Shaping a minibinder for a Paenibacillus LytTR family protein

Target sequence: MEIYGVGASADGKDIQKFDLMEDVEYIKVRNKIPVFHTTKGVFYQVVTLKQLEAWLYPYGFRKLDKTNLVNIAKITKVDYENRLVYFENGSYTTVSIYKLPELKKMLEERDDIL

Starting binder sequence: SRKELITRAQIKANKEGRELAKEYGLNPGKYAFMFGNLVLEILKENPDATEKEVEKEHPKRAEKLLKEMLKEKEEKEKKQ

Computed backbone of the complex, before any changes:
Amino acid sequence: MEIYGVGASADGKDIQKFDLMEDVEYIKVRNKIPVFHTTKGVFYQVVTLKQLEAWLYPYGFRKLDKTNLVNIAKITKVDYENRLVYFENGSYTTVSIYKLPELKKMLEERDDIL
Amino acid sequence: SRKELITRAQIKANKEGRELAKEYGLNPGKYAFMFGNLVLEILKENPDATEKEVEKEHPKRAEKLLKEMLKEKEEKEKKQ
């Protein structure tokens, strides 16, 4: 699904198109606004994380910590000691201690399908 | 400023999509997002558009989403 987001430019003219399922690695709230961390850059949209979670759950997005929503298919590595999940470009976000067992199960299921 | 224009226009569009989805018994977050996304599409294609020009163009672009919402509403009603 192709969508638009606003980049970091001060003039607000840096509007870019990206694919929600293919390009988005994780979403994290910053200053009460969801920020989309993608392979094409960092973009924002005016929407709530709760609304995104309810919508994107069937597409493999999961809440791993208080303020994020993570595309499980895009995780390349997990640092269990520090509770971090990594993506191909080296970006990362957190996973709460209570979500670690569920994360392990999701990654096993993902990897068995491949 | 342009950032303020984008924010106001997206909030208005998000409200429209959310309210219509609630009326139809559909996912409010999906359609709030999708209606707001059209604002960015308009501004990508016309970077110098005023807030009034965005408001005039948005309903024209929303026709596709409205058709999709009506289809989803009808399918949900058939399952009831």

The target comes from a Paenibacillus LytTR family DNA-binding domain-containing protein. Its site spans strands bearing Ile3, Tyr4, Ile15 and Gln45, a loop from Gly7 to Lys13, another holding Val46 and Val47, and a helix carrying Gln51 and Trp55. The 80-residue binder meets it with its first two helices. All structures and binding effects here are computed predictions, not experimental findings.

Each step mutates the parent, the best binder so far, and only an improvement replaces it.

Does Q10T favour binding or disfavour it? It is predicted to favour it, and is carried forward. In the first helix, Gln10 hydrogen-bonds to target Gln45 and rests against target Val46. Threonine keeps only the valine contact, and binder Asn37 and Leu40 also let go of target Gln45. These losses do not explain the gain.

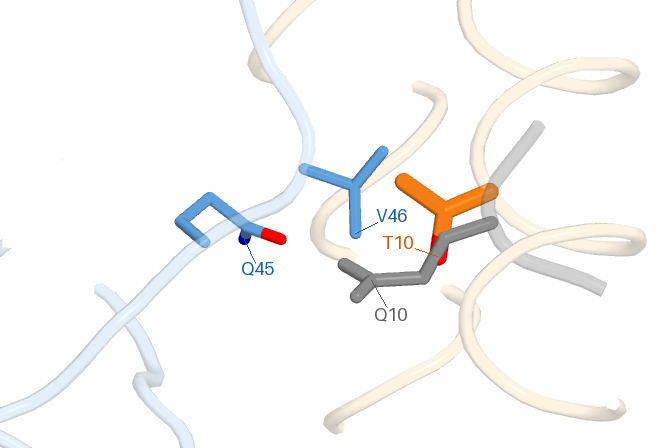
Q10T beside target Gln45 and Val46, with the old side chain gray, the new one orange and target residues blue. In every panel, a dashed line is a polar contact in that particular model; the text goes by what most predictions agree on, which may be fewer bonds.

Would K30E make a stronger or weaker binder? Neither; predicted binding is comparable, so the parent stays. Both side chains lie against target Trp55 from the second helix, suggesting that charge matters little to this contact.

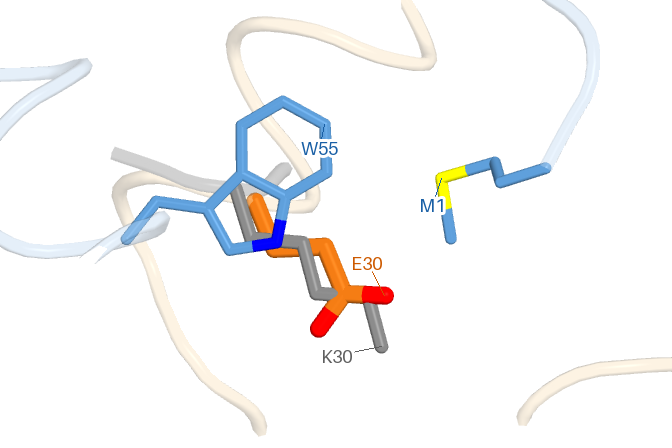
K30E with target Met1 and Trp55.

Is the variant with N14L and N37H better, worse or tied? Worse, by prediction. His37 preserves the asparagine's contacts with target Ile3 and Tyr4. Leu14 trades a hydrogen bond to the target's Val46 backbone for nonpolar contact with Val46 and Val47. Losing that bond may be the cost, though neither mutation is tested alone.

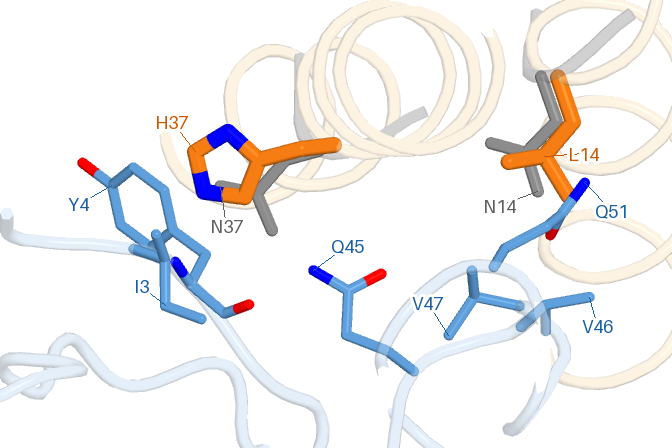
N14L and N37H with target Ile3, Tyr4, Val46 and Val47.

Is N37W with L43W worth pursuing for binding? No, it is predicted to bind far worse, and no reliable arrangement of the complex emerges. In the parent, Asn37 hydrogen-bonds to the target's Tyr4 backbone, while Leu43 only grazes target Ile15. Tryptophan may be too bulky beside that backbone, but either mutation could be responsible.

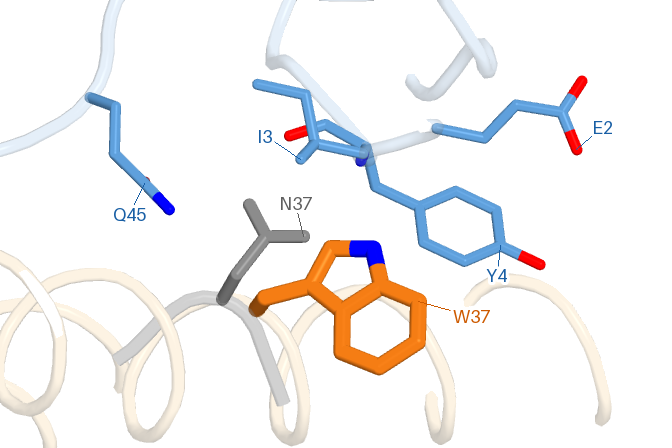
N37W with target Ile3, Tyr4 and Gln45.

Does L40Y weaken the interaction? Yes, the modelled interaction weakens. Leu40, in the second helix, fits against target Tyr4, Gly5, Val6 and Ile15. Tyrosine reaches target Gln45 and hydrogen-bonds to the Val46 backbone, but leaves Gly5 and Ile15, while binder Arg2 and Lys3 lose loop contacts. The new bond apparently cannot make up for leucine's fit.

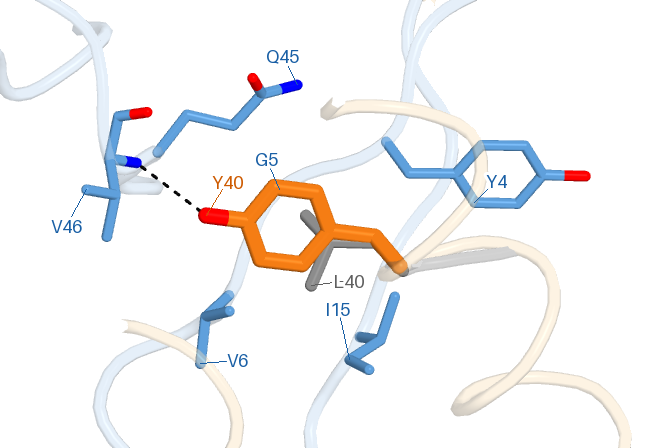
L40Y with target Tyr4, Gly5, Val6, Ile15 and Val46.

Would you expect R2S with T10F to destabilise the complex? Yes, the predicted loss is large, and the binder cannot be placed with confidence. Serine may be too short to replace Arg2 along target Asp11, Gly12 and Lys13, and phenylalanine may crowd target Val46.

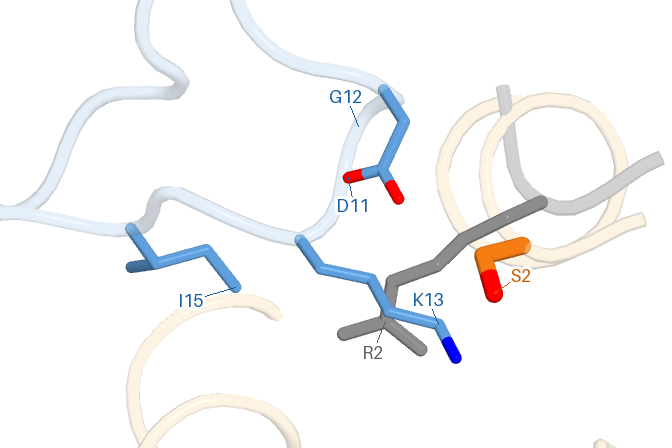
R2S with target Asp11, Gly12 and Lys13.

Do K3L and L43E favour binding or disfavour it? The prediction is that they disfavour it. Leu3 touches target Tyr44 instead of Ala10 and Gly12, and binder Arg2 loses target Asp11 and Gly12. Position 43 remains on the fringe, so a looser hold on the loop seems the likelier cause.

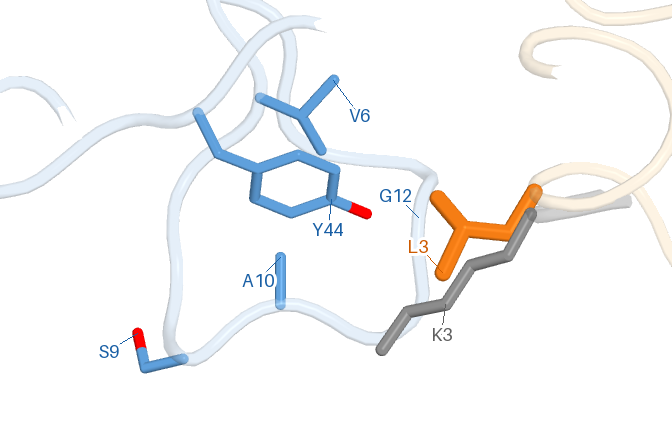
K3L with target Ala10, Gly12 and Tyr44.

If L40W were made, would the binder be stronger or weaker? Far weaker, as computed, with no dependable bound structure. Together with the tyrosine result, this suggests that leucine's place against target Tyr4, Gly5, Val6 and Ile15 accommodates large rings poorly.

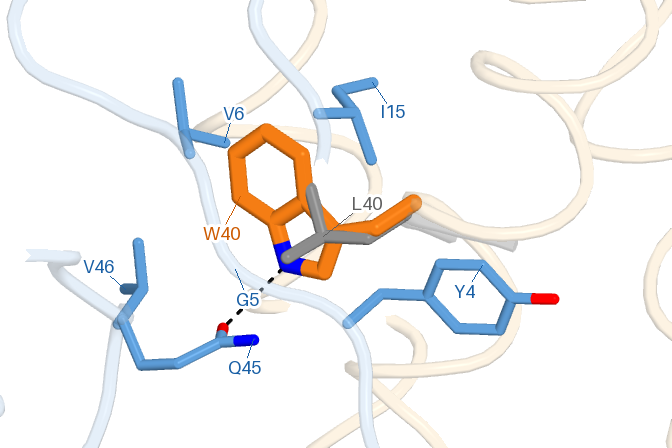
L40W with target Tyr4, Gly5, Val6 and Ile15.

Would you tag R2T with K3R as better, worse or a tie? Better in the model, and this becomes the parent. Of Arg2's loop contacts, Thr2 keeps only target Lys13. Where Lys3 simply leaned on the loop, Arg3 hydrogen-bonds to target Tyr44 and the backbone of Ser9 and Ala10. Arginine's broad, donor-rich tip plausibly suits this spot, though the gain belongs to the pair.

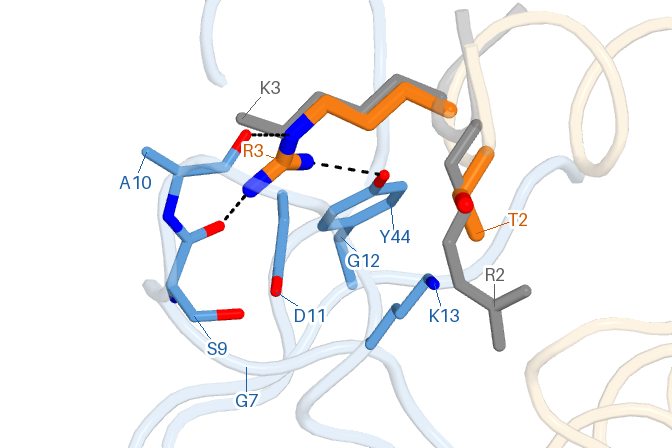
R2T and K3R with target Ser9, Ala10, Lys13 and Tyr44.

Is T10L with I11M worth pursuing? No, it is expected to bind far worse. Leu10 adds contact with target Gln45, and Met11 closes on target Val46. However, binder Asn37 loses its hydrogen bond to target Gln45, as does binder Arg3 to target Ala10. Extra bulk here may displace useful polar contacts.

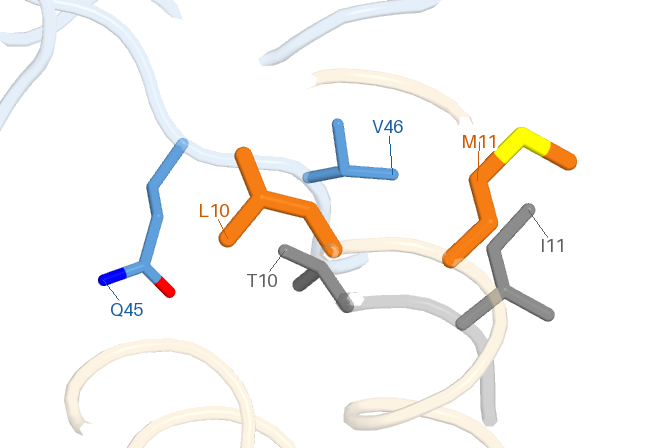
T10L and I11M with target Gln45 and Val46.

Do G29N and K44A weaken the interaction? No, it is predicted to tighten greatly, and both join the parent. Gly29 scarcely reaches target Gln51, whereas Asn29 lies against target Gln51, Ala54 and Trp55 and hydrogen-bonds to Gln51 through its own backbone. Ala44 still touches target Tyr4 and Ile15, without lysine's bond to the Ile15 backbone. Fuller coverage of the target helix may explain the gain, but the mutations are not separated.

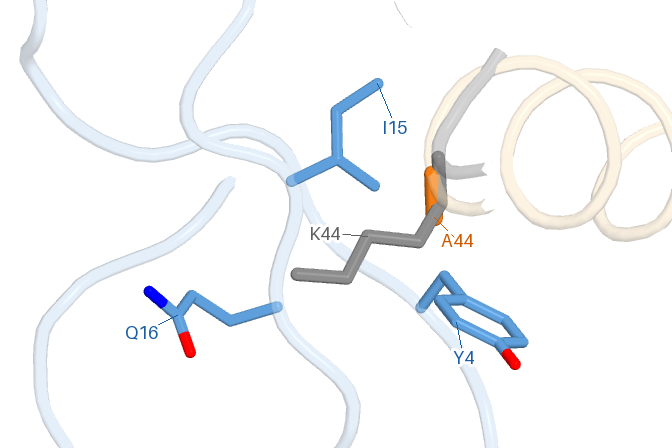
K44A with target Tyr4, Ile15 and Gln16.

Would you expect I11T to destabilise the complex? No, predicted stability stays about the same, and the parent keeps Ile11. The smaller threonine nearly loses touch with target Val46, so that contact seems to contribute little.

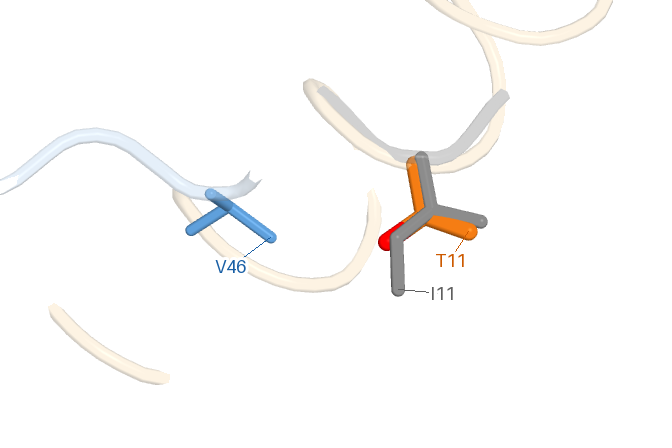
I11T with target Val46.

Does R3F with I6K favour binding or disfavour it? It strongly disfavours it in the model. Phe3 cannot make arginine's hydrogen bonds to target Ser9 and Tyr44. Lys6 engages target Val6 and the Gly12 backbone, where isoleucine only brushed past, but binder Thr2, Thr10 and Asn29 lose contacts. The lost bonds and a shifted fit could both contribute.

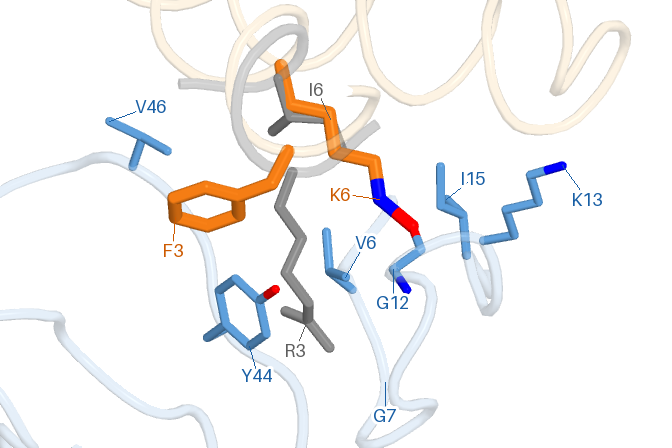
R3F and I6K with target Val6, Gly12 and Tyr44.

Would I11T with R18M give a stronger or weaker binder? Neither; the prediction is comparable, and the parent stands. Thr11 again draws back from target Val46, and position 18 hardly meets target Gln51 with either side chain. Binder Asn29 loses its bond to target Gln51, hinting that this bond is dispensable.

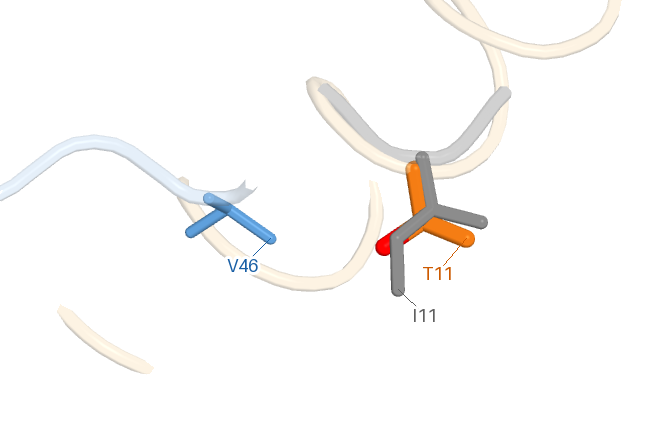
I11T beside target Val46.

Is L43M with D48Y better, worse or a tie? A predicted tie, so neither is kept. Met43 settles against target Ile15 more fully than leucine. In the binder's loop, Tyr48 swaps a salt bridge with target Lys13 for packing, while binder Thr2 and Pro47 gain hydrogen bonds to that lysine. Gains and losses may cancel.

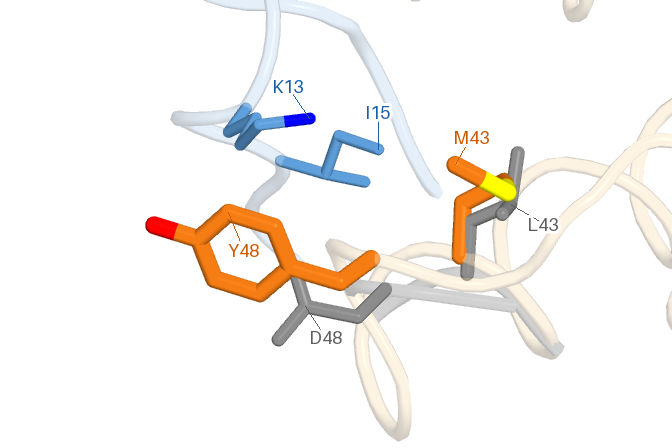
L43M and D48Y with target Lys13 and Ile15.

Is I11T with N37D worth pursuing? Not for binding, which is computed to be about unchanged. Thr11 again eases off target Val46. Asp37 retains the hydrogen bonds to target Gln45 and the Tyr4 backbone, probably because it closely matches asparagine in shape and also accepts such bonds.

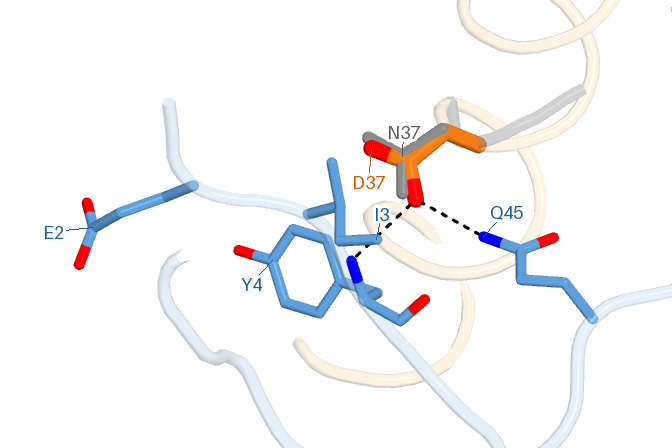
N37D with target Ile3, Tyr4 and Gln45.

Does F33Y weaken the interaction? Yes, the predicted weakening is large. Tyr33 keeps phenylalanine's contacts with target Ile3, Gln45, Val47, Leu52 and Trp55, and adds a hydrogen bond to Gln45. Yet binder Asn29 parts from target Gln51, and binder Ile11 from target Val46. Fitting a hydroxyl into this mostly nonpolar pocket may disturb the surrounding interface.

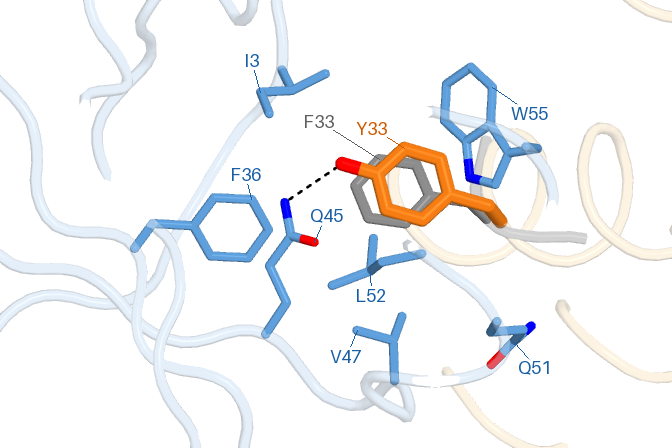
F33Y with target Ile3, Gln45, Val47, Leu52 and Trp55.

The best design carries R2T, K3R, Q10T, G29N and K44A. It is predicted to bind far better than the starting binder, with a confidently modelled interface.

Final binder sequence: STRELITRATIKANKEGRELAKEYGLNPNKYAFMFGNLVLEILAENPDATEKEVEKEHPKRAEKLLKEMLKEKEEKEKKQ

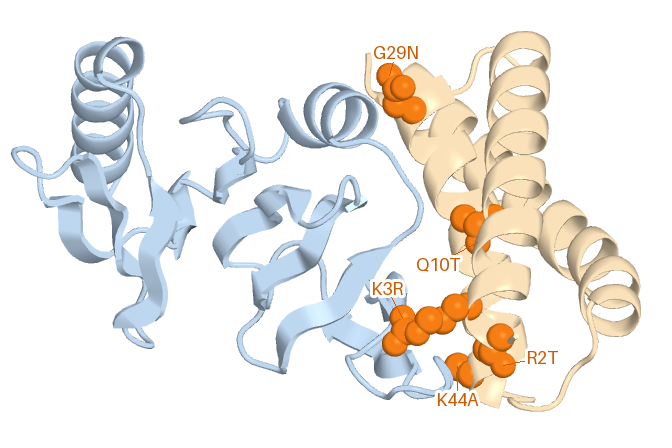
The final complex, with the target pale blue, the binder pale orange and side chains that differ from the start as orange spheres.

What does this target want from a binder? The predictions favour a closely fitted second helix: Phe33 in the nonpolar pocket, Leu40 against the strands, and a compact hydrogen-bonding residue, asparagine or aspartate, at 37. Asn29, beside the target helix, is favoured together with Ala44. In the first helix, they favour a small threonine at 10 and, paired with Thr2, an arginine at 3 that bonds to the target's loop and Tyr44. Binder positions 11, 18, 30, 43 and 48 tolerate some changes without benefit.

The predictions argue against a hydroxyl on the ring at 33 and large aromatics at 40. Less certainly, since these come in paired mutations, they also disfavour bulky residues at 10 or 37 and nonpolar ones at 3. An added hydrogen bond is not expected to help if it unsettles the packing around it.